# A nanobody interface on a bacterial adenylyltransferase

A histidine on one helix of the target, a probable bacterial nicotinate-nucleotide adenylyltransferase, hydrogen-bonds directly to the backbone of the starting nanobody's CDR3 loop. This contact, like every structure and binding outcome below, is predicted by computation and has not been measured.

Target sequence: MMKKIGLLGGTFDPVHNGHLIICEYLRDELNLDEIWFIPARIHPLKDNTGISDPEHRLNMLRQAVSDNEYFKVSEIEISREGVSYTVDTLKELHRVYRDISPQFYYFIGMDNVNDLSRWKEPWQILKSCQVVAFGRPGFEPESSVAAFLPSIKFVHTPLLEISSTLIRNRVRDGHSVKYLVPETVRKYIAEQGLYLSAGK

Starting nanobody: QVQLVESGGGLVRPGGSLRLSCAASGSNVRLEEMGWYRQAPGKQRELVARISFGGKPDYADSVKGRFTISRDNAKNAVYLQMNSLKPEDTAVYYCNAEPSSILDNDYWGQGTQVTVSS

A model of the two together, with the target as the first chain:
Amino acid sequence: MMKKIGLLGGTFDPVHNGHLIICEYLRDELNLDEIWFIPARIHPLKDNTGISDPEHRLNMLRQAVSDNEYFKVSEIEISREGVSYTVDTLKELHRVYRDISPQFYYFIGMDNVNDLSRWKEPWQILKSCQVVAFGRPGFEPESSVAAFLPSIKFVHTPLLEISSTLIRNRVRDGHSVKYLVPETVRKYIAEQGLYLSAGK
Amino acid sequence: QVQLVESGGGLVRPGGSLRLSCAASGSNVRLEEMGWYRQAPGKQRELVARISFGGKPDYADSVKGRFTISRDNAKNAVYLQMNSLKPEDTAVYYCNAEPSSILDNDYWGQGTQVTVSS
């Protein structure tokens, strides 16, 4: 009764088609049962006028994934106070969902692999899930992460230069985001008046 | 991984000028936005100015008309010309960059001190 579950963390401000395309590609490539999108609680290092309320990000995410039966949203990090570290999220996910014997696949970009040595308890993360580094093969590993590489699965995926920052800037500047985000998200942004101020 | 290095901070009298510079290295990914934030003691880090890849600037109200942000996309560099400086502008100024990637992450410099002494 083991379930293979892909995990994508992020602020999702907003969720966009880059997220959806890569997650569906990885779901299919790795033959996963589900993908869980895990929105982060807002970090206090910046002026918080530049990031949407958690409810806006959750609403957009739920609408964005509603037409894919394999995509789910987890509120586990938003429900926790303070900064969520990946290792703590994985521990809580294993505890809450022990009944399905989950096998987690945690997605990172290949350009973030060299950051792993600076994450909280990186060896515990590698024990708790299969880390999947997606994107273009051929990044240059630093010595600080060389010992981690045998435990990481590398997957070549389409390369997309779509970001939430691009989308927020286009909305603020009066440019179209059609096809960069799902239509439901585009309408939500317009109806709620999101991203019209320079509060970042 | 992107590394941001700031320069140009220092001590200046009220009414004076400073020019801050920040260069990004270590990434071929387009930087969608670059900007400057500042943090005075006991206060939260706040936006000063930001500029998109296309060169469209945005300023905090407190600095409009006095500060000018610009960028050089070929060098991955951002600049802040600060004129008519006031004691209220005293803070650590941080360079910020946001890449065009599907994972949302910011890069920050170590900060440079600007002190406006009356």

Numbering runs sequentially along each chain, without an antibody scheme, making that histidine the target's His19. Each candidate is built from and compared with the incumbent, the best design so far.

## CDR1 and CDR3 at the core of the site

Glu32Ala, in CDR1, ranks far worse than the starting design. Glu32 rests against Thr165 and Leu166 on a target helix, and with alanine no reliable binding pose emerges. A methyl group is probably too short to cover that surface.

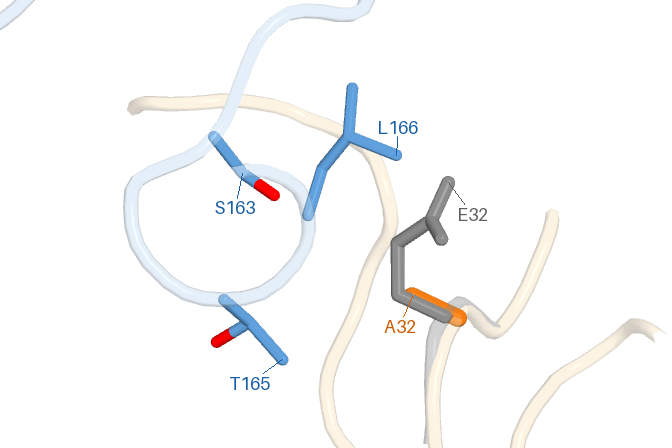
Glu32Ala overlaid on the earlier pose, with the old side chain gray, the new one orange and target residues Ser163, Thr165 and Leu166 blue. Throughout, dashed lines are the polar contacts of just the one model drawn; some don't hold up in repeat predictions, and the text doesn't count them.

Asp104Arg, in CDR3, is expected to be a much weaker binder. Asp104 lies against the target's Ser164 and hydrogen-bonds to it, whereas the arginine candidate cannot be placed with confidence. A long cation seems a poor substitute for a compact hydrogen-bond acceptor here.

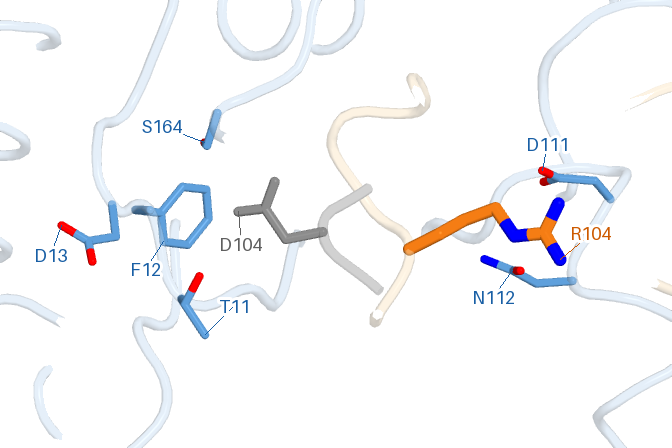
Asp104Arg overlaid on the earlier pose, near target Thr11, Asp13, Asp111 and Ser164.

The neighbouring substitution Leu103Ser ranks far worse. Leucine contacts the target's Ile108 and Phe134, and serine leaves the pose uncertain. A small hydroxyl side chain presumably cannot replace a branched hydrocarbon on this nonpolar patch.

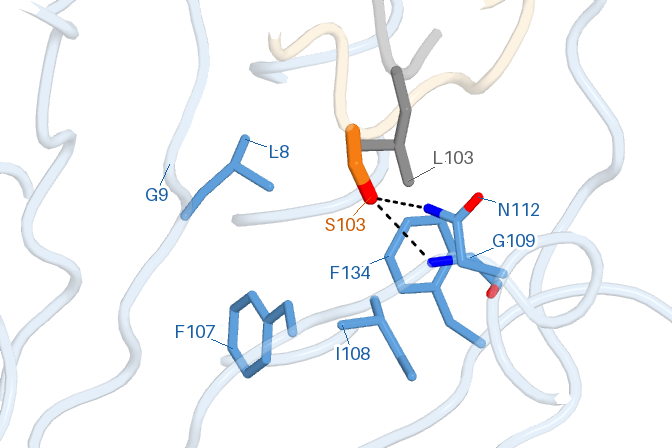
Leu103Ser with target Leu8, Ile108 and Phe134.

## The CDR3 flanks and CDR2

Asp106Thr, late in CDR3, ranks better and becomes the incumbent. A salt bridge to Lys46, in a target loop, gives way to packing against the same lysine, and the binder's Val29 gains contact with target Glu161. Charge pairs must compete with water, so this one may contribute less than the adjusted fit does.

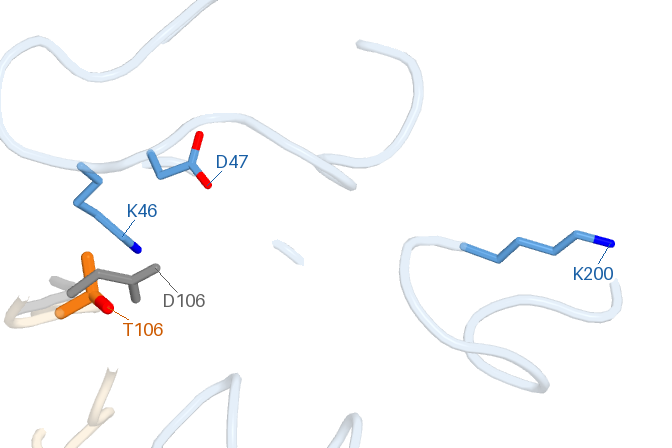
Asp106Thr with target Lys46, Asp47 and Lys200.

Pairing Lys56Tyr in CDR2 with Asp104Thr in CDR3 gives a candidate that ranks far worse. In the incumbent, Lys56 lies against target Asp173, while Asp104 hydrogen-bonds to target Thr11 and to the side chain and backbone of Ser164. The candidate has no dependable pose. Both substitutions remove a charge from a polar contact, and either could be responsible.

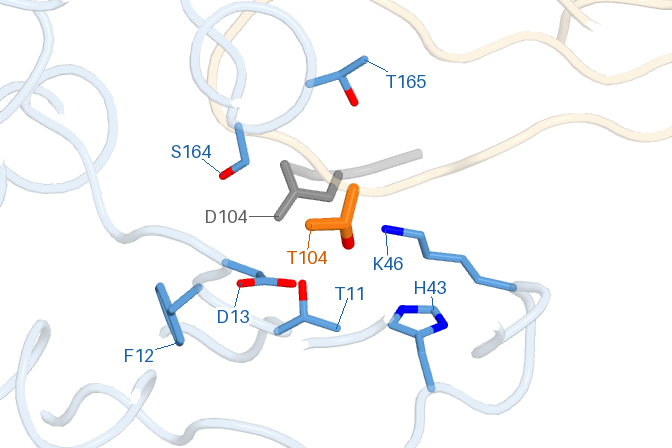
Asp104Thr overlaid on the earlier pose, near target Thr11, Ser164 and Thr165.

With Gly54Arg in CDR2 and Pro99Asp in CDR3, the nanobody is expected to be a stronger binder, and both substitutions are carried forward. Glycine has no consistent partner, but arginine forms a salt bridge with target Asp173 and both touches and hydrogen-bonds to target His175. Position 99 exchanges a glancing contact with target Ser163 for a potentially repulsive approach to target Asp111.

Nearby, the binder's Ser100 moves its hydrogen bond from the backbone to the side chain of target Glu161, and Asp104 trades a bond to the target's Ser164 side chain for contact with Ser163. The arginine is the more obvious source of the gain, but neither substitution is tested alone.

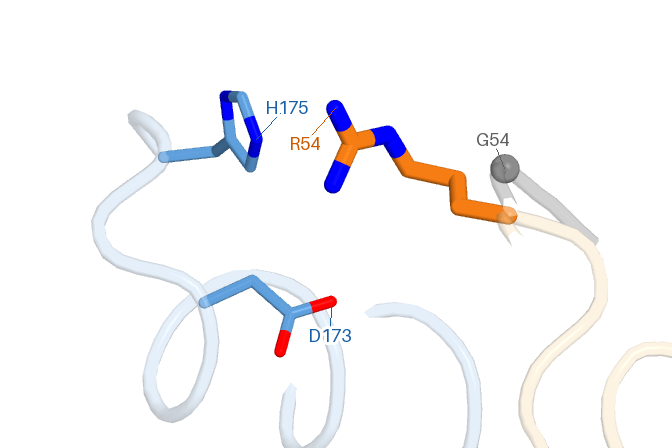
Gly54Arg with target Asp173 and His175.

## CDR1 and CDR3 along the Glu161 loop and adjoining helix

Asn28Asp, in CDR1, ranks about the same and is not kept. Asparagine only grazes the target's Arg136, and aspartate makes no lasting contact despite its complementary charge. Elsewhere, binder Asp58 gains a salt bridge to target Arg172 as Arg54 loses its bridge to target Asp173. Position 28 appears peripheral.

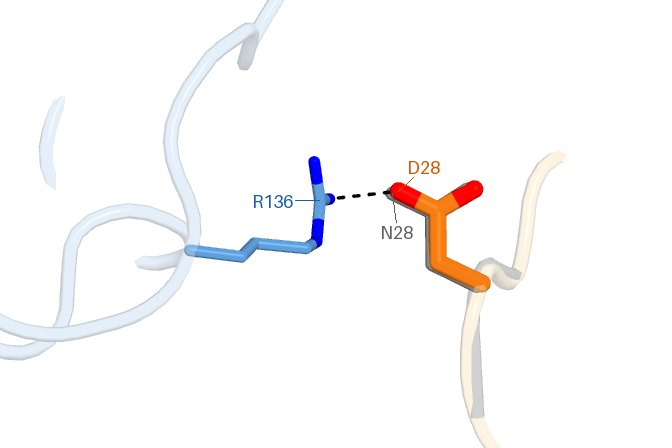
Asn28Asp with target Arg136.

Glu32Gly in CDR1, together with Asp99Val in CDR3, ranks far worse. The incumbent's Glu32 now hydrogen-bonds to target Asn169 besides covering Thr165 and Leu166, and glycine has no side chain for either role. Valine removes the like charge near target Asp111, yet no credible pose results. The resemblance to Glu32Ala points to position 32, although valine may contribute.

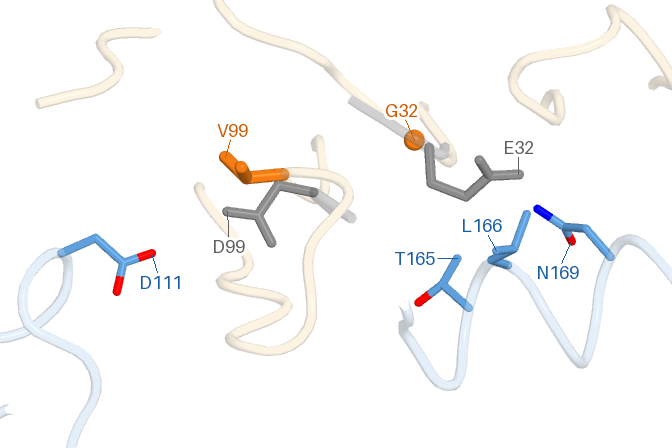
Glu32Gly and Asp99Val overlaid on the earlier pose, near target Asp111, Thr165, Leu166 and Asn169.

Ser100Ala, in CDR3, leaves the ranking essentially unchanged, so the incumbent stays. Serine hydrogen-bonds to target Glu161 and pairs backbone to backbone with Ile162, whereas alanine only brushes the target loop from Leu160 to Ser163. A new salt bridge from binder Arg30 to Glu161 may compensate, even as Arg54 approaches the like charge of target Arg170. The serine hydroxyl appears dispensable.

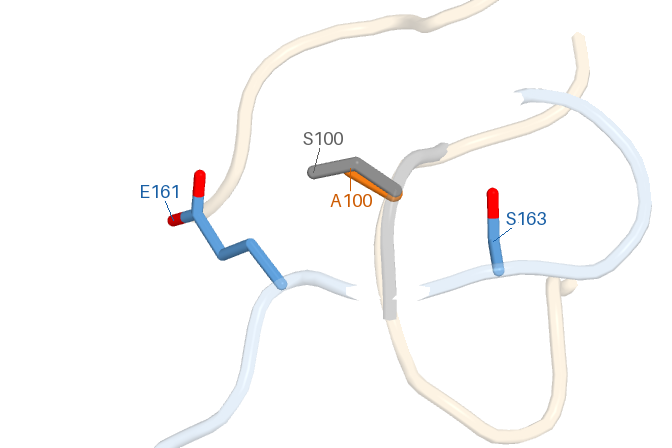
Ser100Ala with target Glu161 and Ser163.

A candidate carrying Glu32Ile in CDR1 and Ile102Val in CDR3 is expected to be a weaker binder. Ile32 still covers target Thr165 and Leu166 but cannot hydrogen-bond to Asn169. Val102 retains the backbone bonds to target His16 and His19 and the contacts with Gly18 and Leu160, but packs against His19 in place of His16 and Ile22.

The binder's Val29 also loses contact with target Glu161, and Arg54 its bond to target His175, while Asp104 gains bonds to target Ser163 and Ser164. Either substitution could explain the decline. Preserved packing at position 32 may be why it is milder than with alanine or glycine.

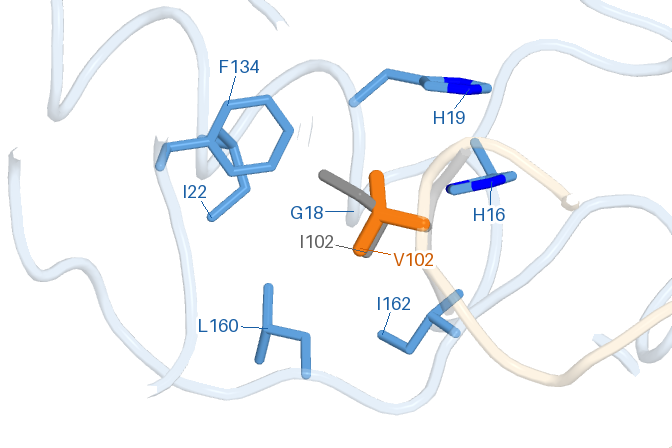
Ile102Val with target His16, Gly18, His19, Ile22 and Leu160.

Glu33Pro, in CDR1, ranks far worse. Glu33 hydrogen-bonds to the target's Asn169, and with proline the complex is no longer confidently modelled. Proline removes that bonding group and also restricts the backbone beside Glu32, so loop shape may matter as much as the lost bond.

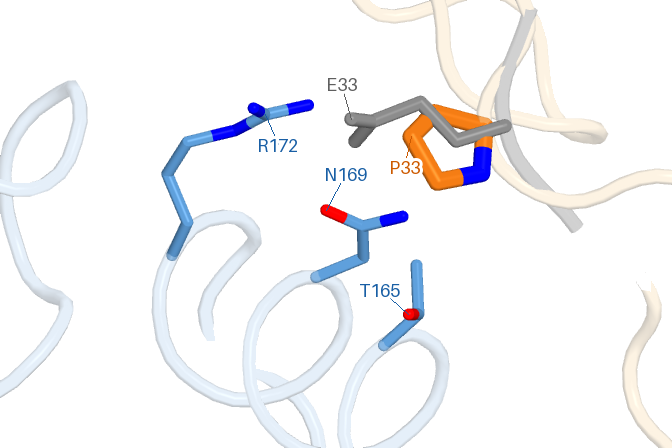
Glu33Pro overlaid on the earlier pose, near target Thr165, Asn169 and Arg172.

The CDR3 pair Asp99Lys and Asp104Leu is expected to make a much weaker binder. The incumbent's Asp104 sits against target Ser163 and Ser164, bonding to the backbone of Ser164 and Thr165 and to the Thr165 side chain, while its own backbone bonds to target Lys46. Lysine at 99 could in principle complement target Asp111, but no reliable pose is found. Aspartate suits the exposed amides at the start of a helix and leucine cannot bond to them, which makes position 104 the likelier cause, though it is not isolated here.

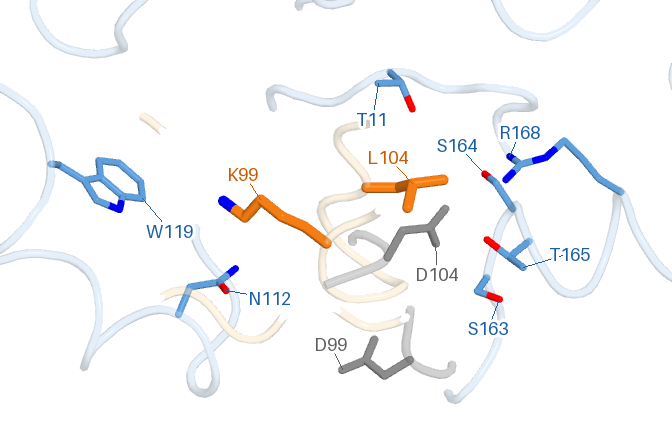
Asp104Leu and Asp99Lys with target Thr11, Ser163, Ser164 and Thr165.

Val29Phe in CDR1, combined with Ser100Ala in CDR3, ranks about level with the incumbent and is not adopted. Phenylalanine keeps valine's contact with target Glu161 and also reaches Asp111, while alanine touches Glu161 without serine's hydrogen bonds. Binder Arg54 loses its links to target Asp173 and His175 and nears Arg170, whereas binder Asp58 gains packing and a salt bridge with target Arg172. Since Ser100Ala alone is also neutral, the aromatic ring seems to bring no net benefit.

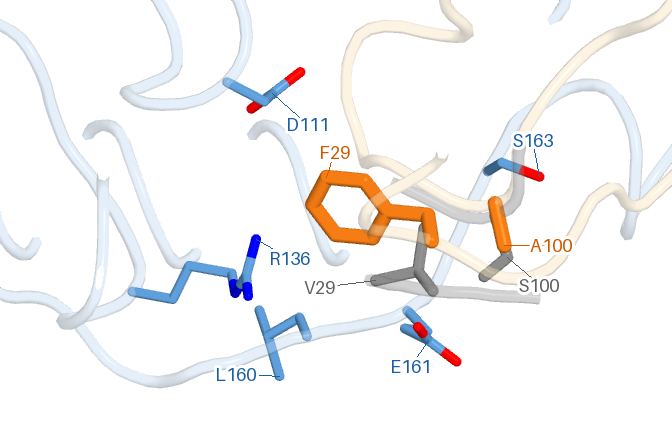
Ser100Ala and Val29Phe with target Asp111, Glu161 and Ser163.

Glu98Thr with Ser100Tyr, both in CDR3, ranks better and becomes the incumbent. Threonine stays against target Thr165 but gives up glutamate's hydrogen bond to it and the salt bridge to target Arg168. Tyrosine preserves the backbone pairing with target Ile162 and lies against Glu161 and Leu166, spanning loop and helix.

Binder Arg30 and Asp58 gain salt bridges to target Glu161 and Arg172, respectively. Meanwhile binder Val29 leaves Glu161, and Arg54 loses its bridge to target Asp173 and approaches Arg170. Broader packing by the ring plausibly helps offset the lost polar contacts, but the improvement belongs to the pair.

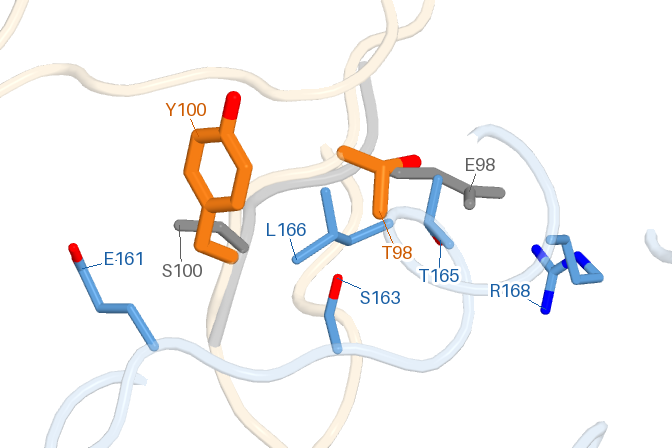
Ser100Tyr and Glu98Thr with target Glu161, Thr165, Leu166 and Arg168.

## CDR2 against the Asn169 helix

Ser52Met, in CDR2, ranks far worse. Both side chains touch target Asn169, but only serine hydrogen-bonds to Asp173. Binder Glu32 also loses its bond to Asn169, and Lys56 its contact with Asp173. A regained bond from Asp104 to target Ser164 and the withdrawal of Arg54 from target Arg170 evidently do not compensate. Methionine's bulk probably disturbs a closely fitted polar network.

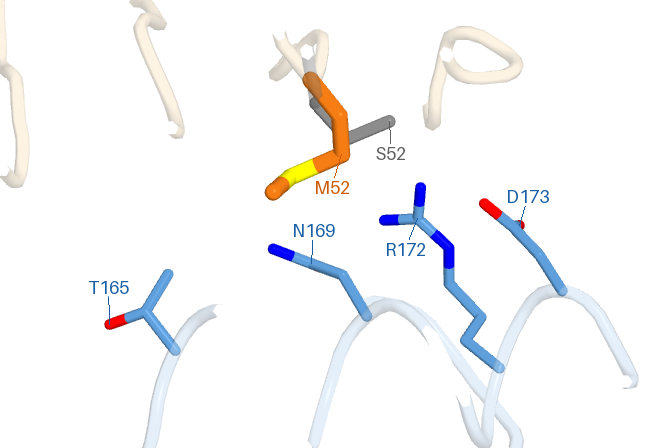
Ser52Met with target Thr165, Asn169, Arg172 and Asp173.

## The whole interface

The best design carries Gly54Arg, Glu98Thr, Pro99Asp, Ser100Tyr and Asp106Thr. It ranks far better than the starting nanobody, and its interface is predicted with confidence.

Final nanobody: QVQLVESGGGLVRPGGSLRLSCAASGSNVRLEEMGWYRQAPGKQRELVARISFRGKPDYADSVKGRFTISRDNAKNAVYLQMNSLKPEDTAVYYCNATDYSILDNTYWGQGTQVTVSS

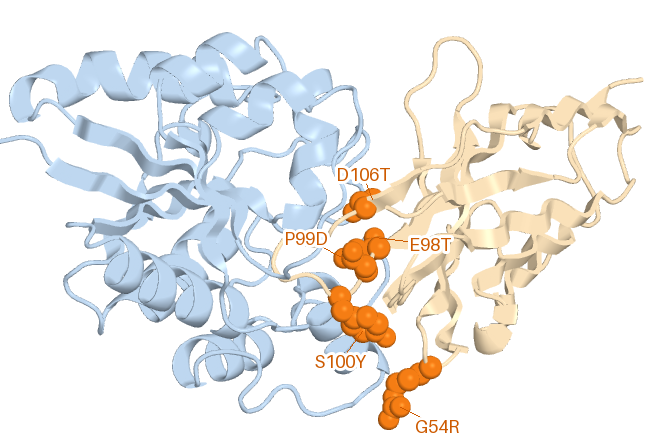
The final complex, with the target pale blue, the binder pale orange and the side chains that differ from the start as orange spheres.

The predictions favor a CDR3 that combines nonpolar packing with a compact polar anchor. Ile102 fits beside the target's His16, His19 and Ile22, Leu103 covers target Phe134, and Asp104 bonds to the start of the target helix at Ser164 and Thr165. Further along that helix, they favor glutamates at binder positions 32 and 33, bonded to target Asn169, and a small hydroxyl side chain at 52, bonded to target Asp173.

Around this core, the predictions prefer threonine to aspartate at 106. They also favor Arg54 with Asp99, and Thr98 with Tyr100, each supported only as a pair. The substitutions tried at 28 and 29 make little difference, and the original salt bridges from 98 and 106 can be given up. The changes to avoid, on these predictions, are truncating Glu32, placing proline at 33, putting a bulky nonpolar residue at 52, making Leu103 small and polar, and replacing Asp104.